Reshaping a minibinder against a Fluviicola ABC transporter ATPase

The surface this binder covers, on an ABC transporter ATPase from Fluviicola, is made largely of loops, with strands and helices contributing the rest. Exposed methionine, leucine and tyrosine side chains lie among serines and charged residues. All structures and binding effects described here come from computation, not from experiment.

The target sequence, possibly one domain of the protein, is: MIPFEELPDNARLWSYQSDRKLTATEKSWIEEILPPFLAEWAAHGAKLNAYGAVLGDYHVVLAVNEDQANASGCSIDSSVRFIKQLEKELNVSFFNRLKMLVDNGQDVFFTSYSELDQLPPDTLVYNNMVMSVGEWKNSWKVPVSSLLNNH

The starting minibinder has 90 residues: GREEILRVVRKLYIQAALVDEGIKALERDGLDLAVVEELERKLKATEEDAEKAIKRYGALLPEDFDQVEETLEDLREQVAEKRREVEGEQ

The two are predicted to dock like this:
């Protein structure tokens, strides 16, 4: 597994958000099965520089440096297949796009879209549509006010 | 551009989330035919907007756009169930 700081900003990244808080045991189990998956990701062609981690209590982040391998379609299918296996094993969804996860500096909690404009404008919202390491560094958590102004 | 596509996708998720919230309101507040009919209209409009996005943007849509389609199919099943339930009470 490549260190995150060695990935270029244009490396492809996926942010998968669980629909509930993961337990410490579940996080440890995901961390145990990540290395074999990342090694398999590297197996098809040129050496693939891949990263994976459990971040906080809600996220699995995967990233690959596509400049070193033809990783587009196969990488997407493989990452989705891995996350679907996690869903089955943990009885959780990583694909529920109907919930917003927010961080008010004190707590991380879910909110509904219909109540989003009632939050303090500097409440941070997780943006799981980031597609690169660069976007993740800059835009993974954004003030709720920036989302309301952009729609 | 990419910003336009993301705004379209975000709008689809907001529309879908509002349907989901309406389904939960039926569960909490009791069945109401008028509410079911409104959810059916909103869901149909969202499904049509998703089809338009597929036709207009194709491969430029985010790779996980299949999850939008799965979400809409699940919502369709849930609204259909609420339709059957409200008709069974009549």
């Amino acid at each position: 597994m490549i260190p995150f700081e060695e990935l270029p900003d244009n490396a492809r990244l996926w942010s998968y958000q669980s629909d509930r808080k993961l337990t410490a045991t579940e996080k440890s189990w995901i961390e145990e099965i990540l290395p074999p998956f990342l090694a398999e990701w590297a197996a098809h062609g040129a050496k693939l520089n891949a990263y994976g981690a459990v971040l906080g209590d809600y996220h699995v982040v995967l990233a690959v440096n596509e400049d070193q391998a033809n990783a587009s379609g196969c990488s997407i299918d493989s990452s989705v297949r891995f996350i679907k296996q996690l869903e089955k094993e943990l009885n959780v969804s990583f694909f529920n796009r109907l919930k917003m996860l927010v961080d008010n500096g004190q707590d991380v909690f879910f909110t509904s879209y219909s109540e989003l404009d009632q939050l303090p404008p500097d409440t941070l919202v997780y943006n799981n549509m980031v597609m690169s390491v660069g976007e993740w560094k800059n835009s993974w958590k954004v003030p709720v006010s920036s989302l309301l102004n952009n729609h | 551009g990419r910003e336009e596509i993301l705004r379209v996708v975000r709008k689809l998720y907001i529309q879908a989330a509002l349907v989901d919230e309406g389904i939960k309101a039926l569960e909490r507040d009791g069945l109401d035919l008028a509410v079911v009919e409104e959810l059916e209209r909103k869901l149909k409009a969202t499904e049509e907007d998703a089809e338009k996005a597929i036709k207009r943007y194709g491969a430029l849509l985010p790779e996980d756009f299949d999850q939008v389609e799965e979400t809409l199919e699940d919502l369709r099943e849930q609204v259909a169930e609420k339709r059957r339930e409200v008709e069974g009470e009549q």

The binder meets the target with its first and third helices. Each candidate is compared with the working design, the best one so far. Residues belong to the binder unless marked as the target's.

What happens when glutamates on both helices change, in E21F+E63R? The candidate ranks lower and cannot be placed reliably on the target. E21 normally hydrogen bonds to target S114 and the backbone of target Y113, which phenylalanine's ring cannot do. E63 forms a salt bridge with target R12, which would probably repel an arginine. Either change could be responsible.

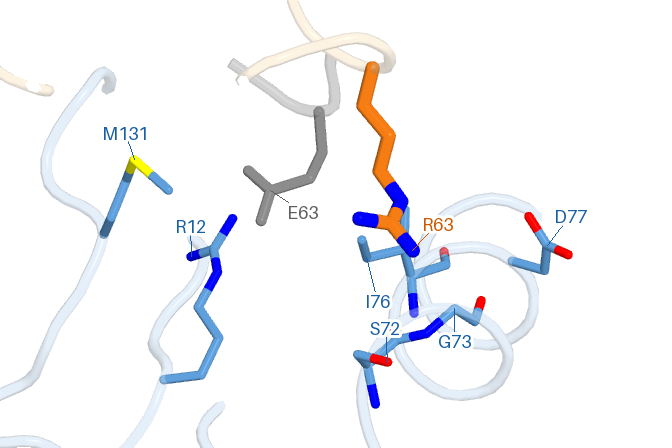
E63R laid onto the earlier pose near target R12 and I76, with the old side chain gray, the new one orange and target residues blue. Here and below, any dashes link polar atoms that lie close in one sampled model; only those that persist from model to model count as bonds in the text.

How does R2Y+D20I, on the first helix, fare? It is a poorer predicted binder, with an uncertain position. The pair removes R2, which lies against target M131 and forms a salt bridge with target E135, and D20, which rests on target L98.

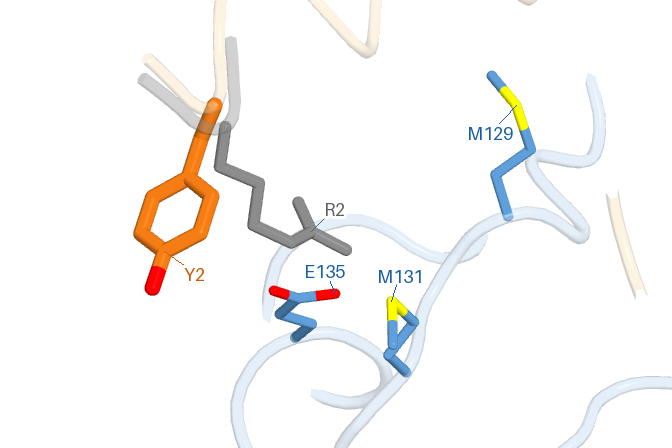
R2Y overlaid on the earlier pose beside target M129, M131 and E135.

What does R2I do alone? It is predicted to weaken binding, and no dependable arrangement emerges. Isoleucine could suit target M131, but it is shorter than arginine and offers target E135 no charge, suggesting that hydrophobicity is not enough here.

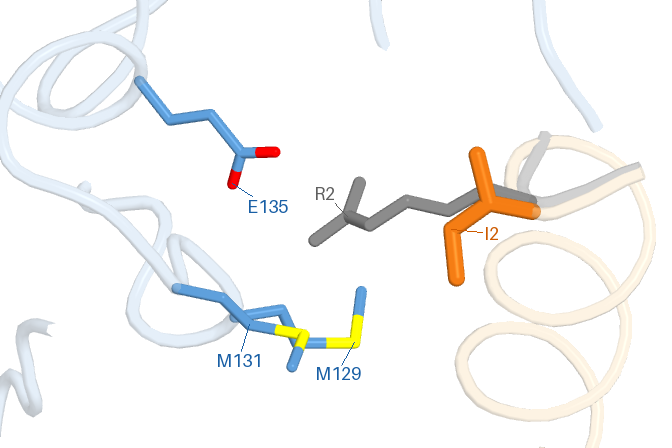
R2I on the earlier pose, with target M129, M131 and E135.

What about introducing two glutamates with K24E+L61E? This ranks higher and becomes the working design. K24, on the first helix, has no lasting contact, whereas E24 forms a salt bridge with target K99. In a loop, position 61 goes from no steady partner to grazing target M131, and elsewhere R2 gains a hydrogen bond to the backbone of target M129. The new charge pair is a plausible cause, though neither substitution is tested alone.

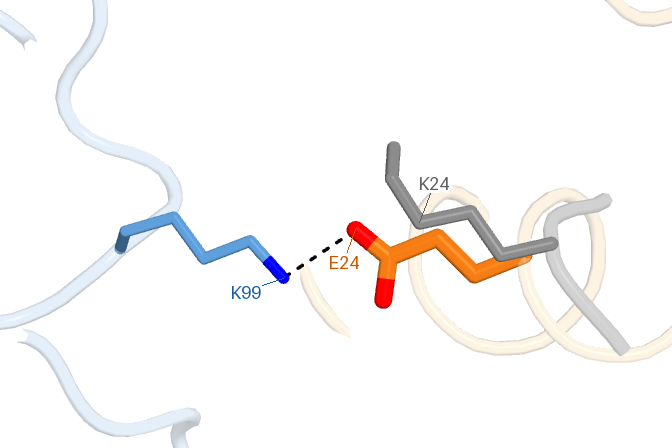
K24E beside target K99.

Does R7Q, on the first helix, matter? The ranking hardly moves, so it is set aside. Glutamine settles against target N150, which arginine only brushes, while D64 loses its salt bridge with target R97. The two effects may offset each other.

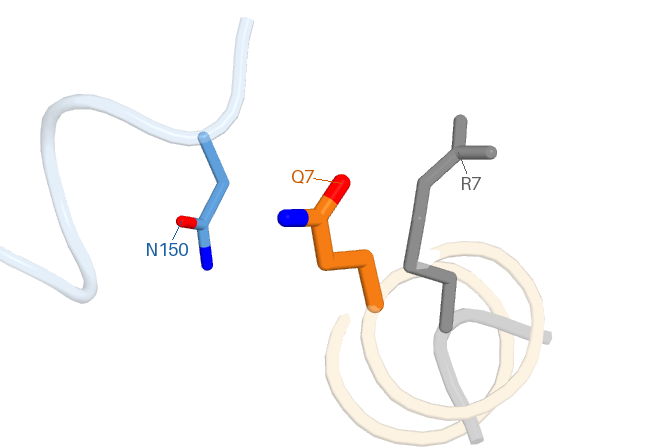
R7Q next to target N150.

How do the two rings of V9F+D64Y perform? Predicted binding stays level, and the working design stands. F9 keeps valine's contact with target M129 and adds target R97. On the third helix, Y64 trades a salt bridge with target R97 for contact with target M131 and a hydrogen bond to the backbone of target M129. R2, L6 and R10 lose contacts, however, perhaps cancelling the gains.

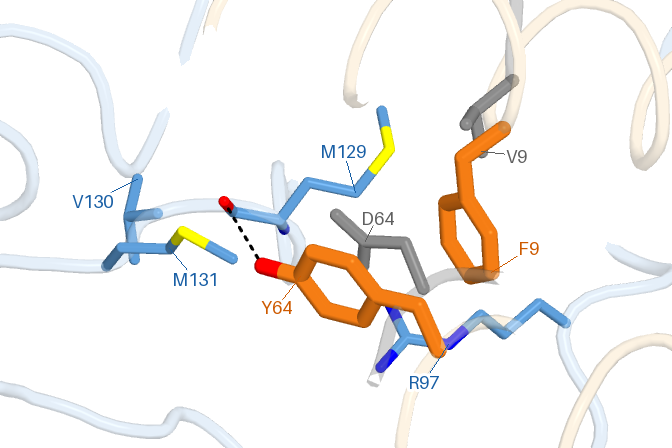
V9F and D64Y among target R97, M129 and M131.

What follows from trimming the first helix with V8A+Y13F? The candidate ranks about the same and is not kept. Position 8 has no stable target contact either way, and F13 lies against target R97 just as tyrosine does. The hydroxyl seems dispensable in this setting.

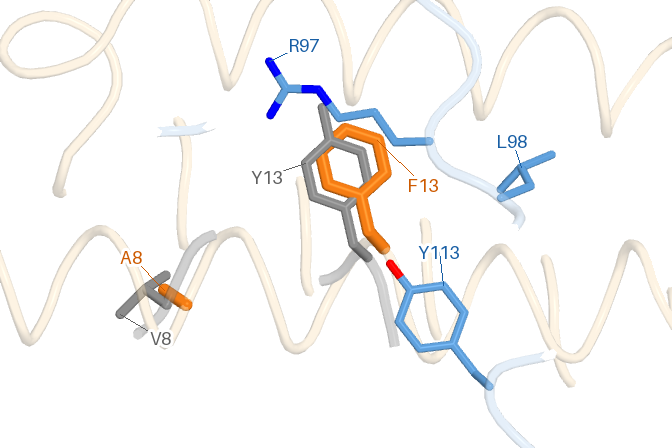
V8A and Y13F, with target R97, L98 and Y113.

And L18K, further along that helix? It is predicted to strengthen binding greatly and joins the working design. L18 has no steady contact at this stage, while K18 rests against target S114. Nearby, R10 and Y13 gain contact with target Y113, and Y13 also reaches target L98, although D64 loses its salt bridge with target R97. A flexible, polar side chain may suit this serine-bearing loop and help the helix seat more closely.

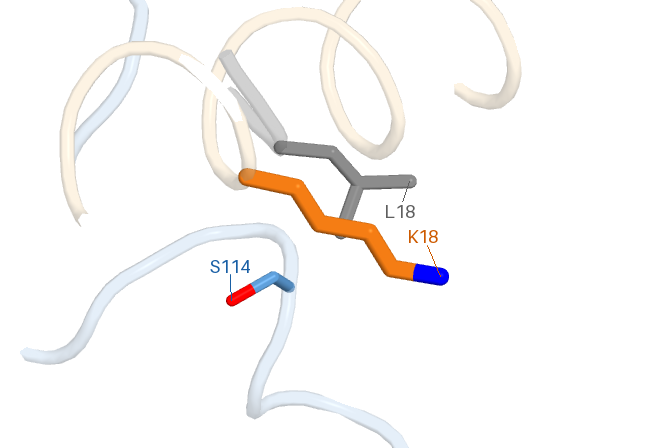
L18K alongside target S114.

Where does E21Y+E61D land? It ranks far lower. In the working design, E21 hydrogen bonds to target S112 and S114, despite the nearby negative charge of target E115. Y21 gives up those bonds and only skims target E115, while the shorter D61 loses a faint contact with target M131. A16, K18 and E70 lose contacts too. The missing serine bonds are the likelier cause, though the pair does not prove it.

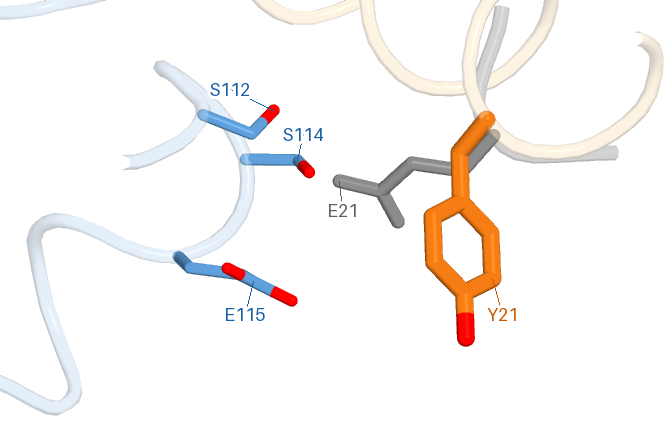
E21Y facing target S112, S114 and E115.

What is the effect of E21H+E63Q? It is predicted to impair binding severely. H21 makes only glancing contact with target S114 and E115 in place of the serine bonds, and Q63 reduces the salt bridge with target R12 to a hydrogen bond. Packing around target L98 and Y113 also thins, so the disturbance appears to spread.

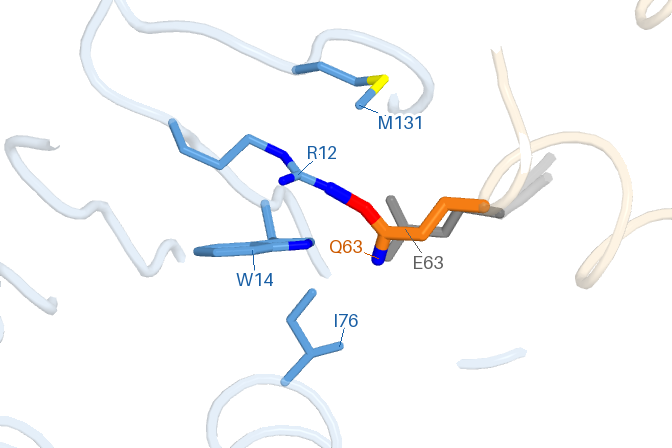
E63Q near target R12, W14 and I76.

How does Y13F+A16Y, in the middle of the first helix, compare? It is a much poorer predicted binder. F13 keeps target R97 but loses target L98 and Y113, and Y16 scarcely meets target L98, where alanine fits closely. Since Y13F is tolerated earlier, crowding at 16 is a reasonable suspect, but Y13 now has more contacts to lose.

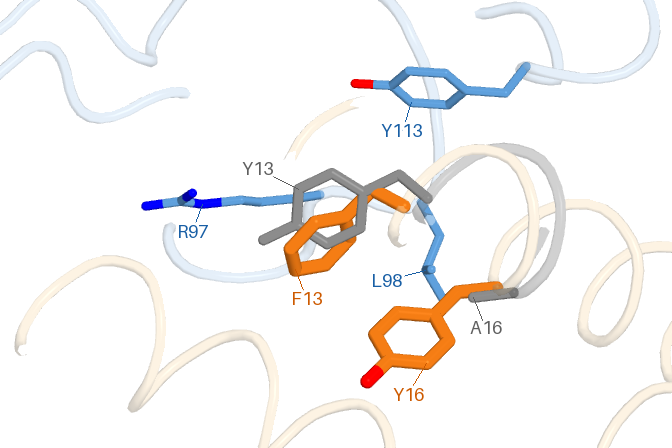
Y13F and A16Y with target R97, L98 and Y113.

What comes of R10Q+Y13E? The candidate ranks much lower, with no trustworthy placement. R10 spans target Y113, M129 and L147, and Y13 covers target R97, L98 and Y113. Smaller polar side chains probably cannot cover this largely hydrophobic patch as well.

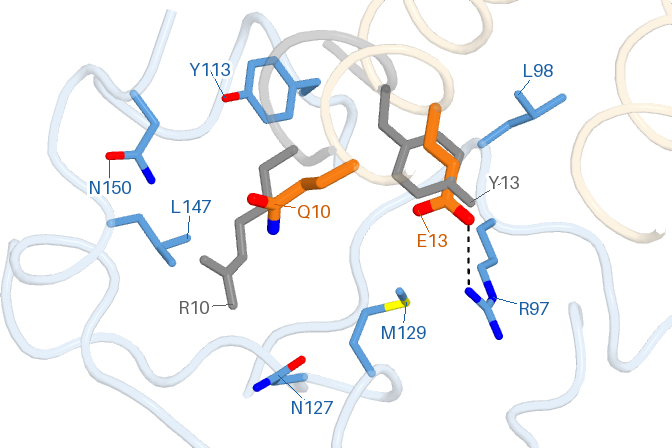
R10Q and Y13E laid onto the earlier pose, near target R97, L98, Y113, M129 and L147.

What if the glutamates become lysine and phenylalanine, in E21K+E63F? Predicted binding is essentially unchanged, and neither is adopted. K21 exchanges the serine hydrogen bonds for contact with target S112 and a salt bridge with target E115. F63 gives up the bridge to target R12 and nestles against target W14, Y16 and I76. Both sites seem to offer alternative partners, although a gain at one could hide a loss at the other.

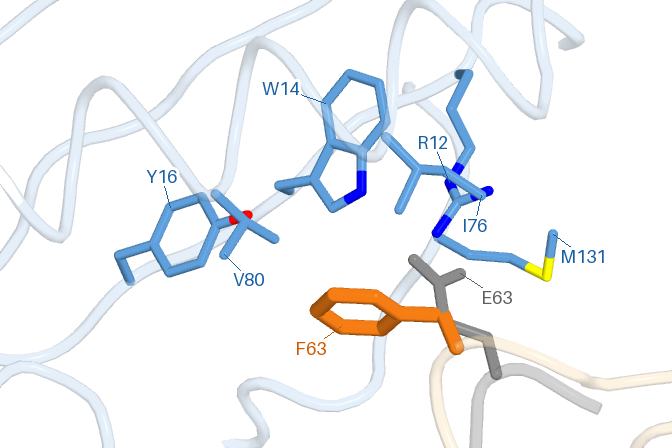
E63F among target R12, W14, Y16 and I76.

How does R2K+A17I turn out? It ranks about level, so the working design stays. The binder sits differently, with K2 pairing with target E66 instead of arginine's partners, target M129, M131 and E135. I17 touches target L98 and Y113, where alanine touches target Y113 and S114. A similar rank need not mean a similar interface.

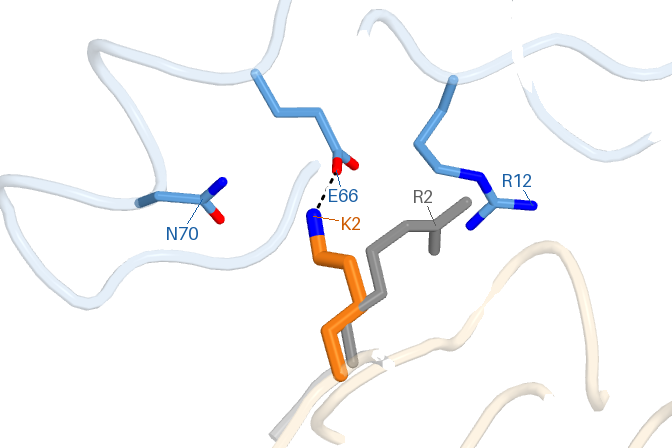
R2K with the old binder laid onto the new pose, near target R12, E66 and N70.

What about R2L+E21Y? It is predicted to weaken binding sharply, and the binder's position is unresolved. Leucine cannot replace the salt bridge from R2 to target E135, and tyrosine may again forfeit the bonds to target S112 and S114. That would loosen two widely separated points on the first helix.

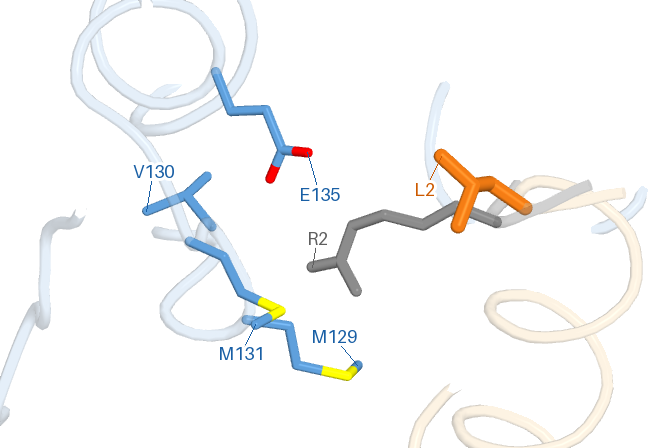
R2L superimposed on the earlier pose, with target M129, M131 and E135.

What does R7Q+E21D bring? It is predicted to improve binding, and both substitutions are carried forward. Where R7 only brushes target N149, Q7 hydrogen bonds to the backbone of target L147. The shorter D21 keeps the bonds to target S112 and S114 and remains near target E115, while R10 loses target Y113. R7Q alone is neutral in an earlier design but makes a different contact there, so the credit cannot be assigned.

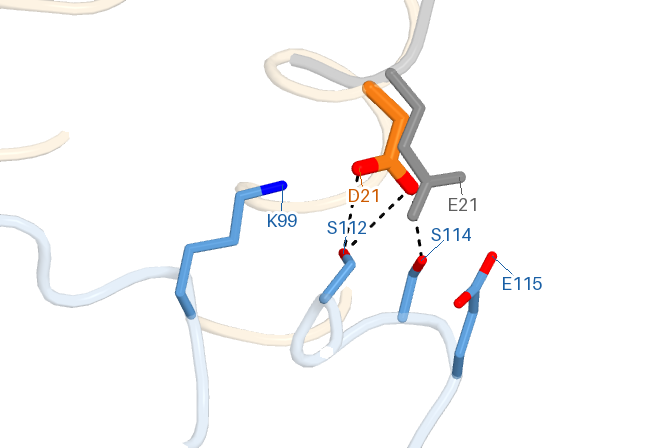
E21D beside target K99, S112, S114 and E115.

How does R2Y behave by itself? It ranks lower and is dropped. Tyrosine touches and hydrogen bonds to target E135, but loses the salt bridge, the contact with target M131 and the bond to the backbone of target M129. Together with the other substitutions here, this points to a preference for a long, positively charged side chain.

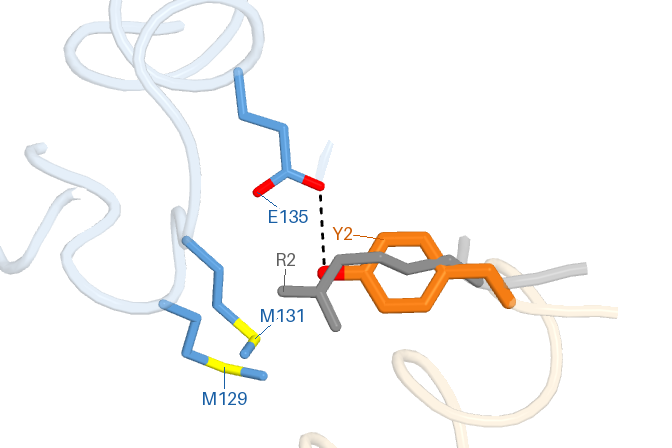
R2Y with target M129, M131 and E135.

The best design overall carries R7Q+L18K+E21D+K24E+L61E. It ranks far higher than the start, and its interface is predicted with confidence.

Its sequence is: GREEILQVVRKLYIQAAKVDDGIEALERDGLDLAVVEELERKLKATEEDAEKAIKRYGALEPEDFDQVEETLEDLREQVAEKRREVEGEQ

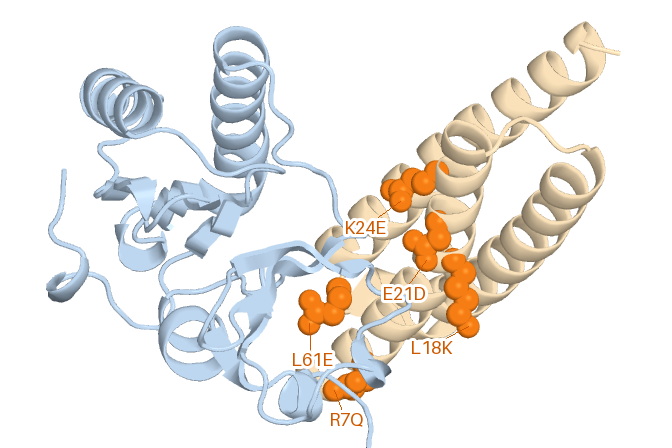
The final complex, with the target pale blue, the binder pale orange and side chains that differ from the start as orange spheres.

The predictions favor a first helix with a closely packed middle and polar anchors on either side. At one end, R2 pairs with target E135, and Q7 reaches the backbone of target L147. L6, V9 and R10 cover target M129, while Y13, I14, A16 and A17 cover the patch formed by target L98 and Y113. A long side chain at 10, a ring at 13 and a small residue at 16 appear to suit this stretch.

Lysine at 18 gives the clearest single gain, possibly indirectly, since its own contact does not persist in the final model. Beyond it, the predictions favor an acid at 21 for target S112 and S114, and another at 24 for target K99. On the third helix, E63 and E70 pair with target R12 and R97, though lysine at 21 combined with phenylalanine at 63 ranks about as well as glutamate at both. The predictions argue against an uncharged residue at 2 and, on the evidence of paired substitutions, against rings at 16 or 21, arginine at 63, and smaller polar residues at 10 and 13.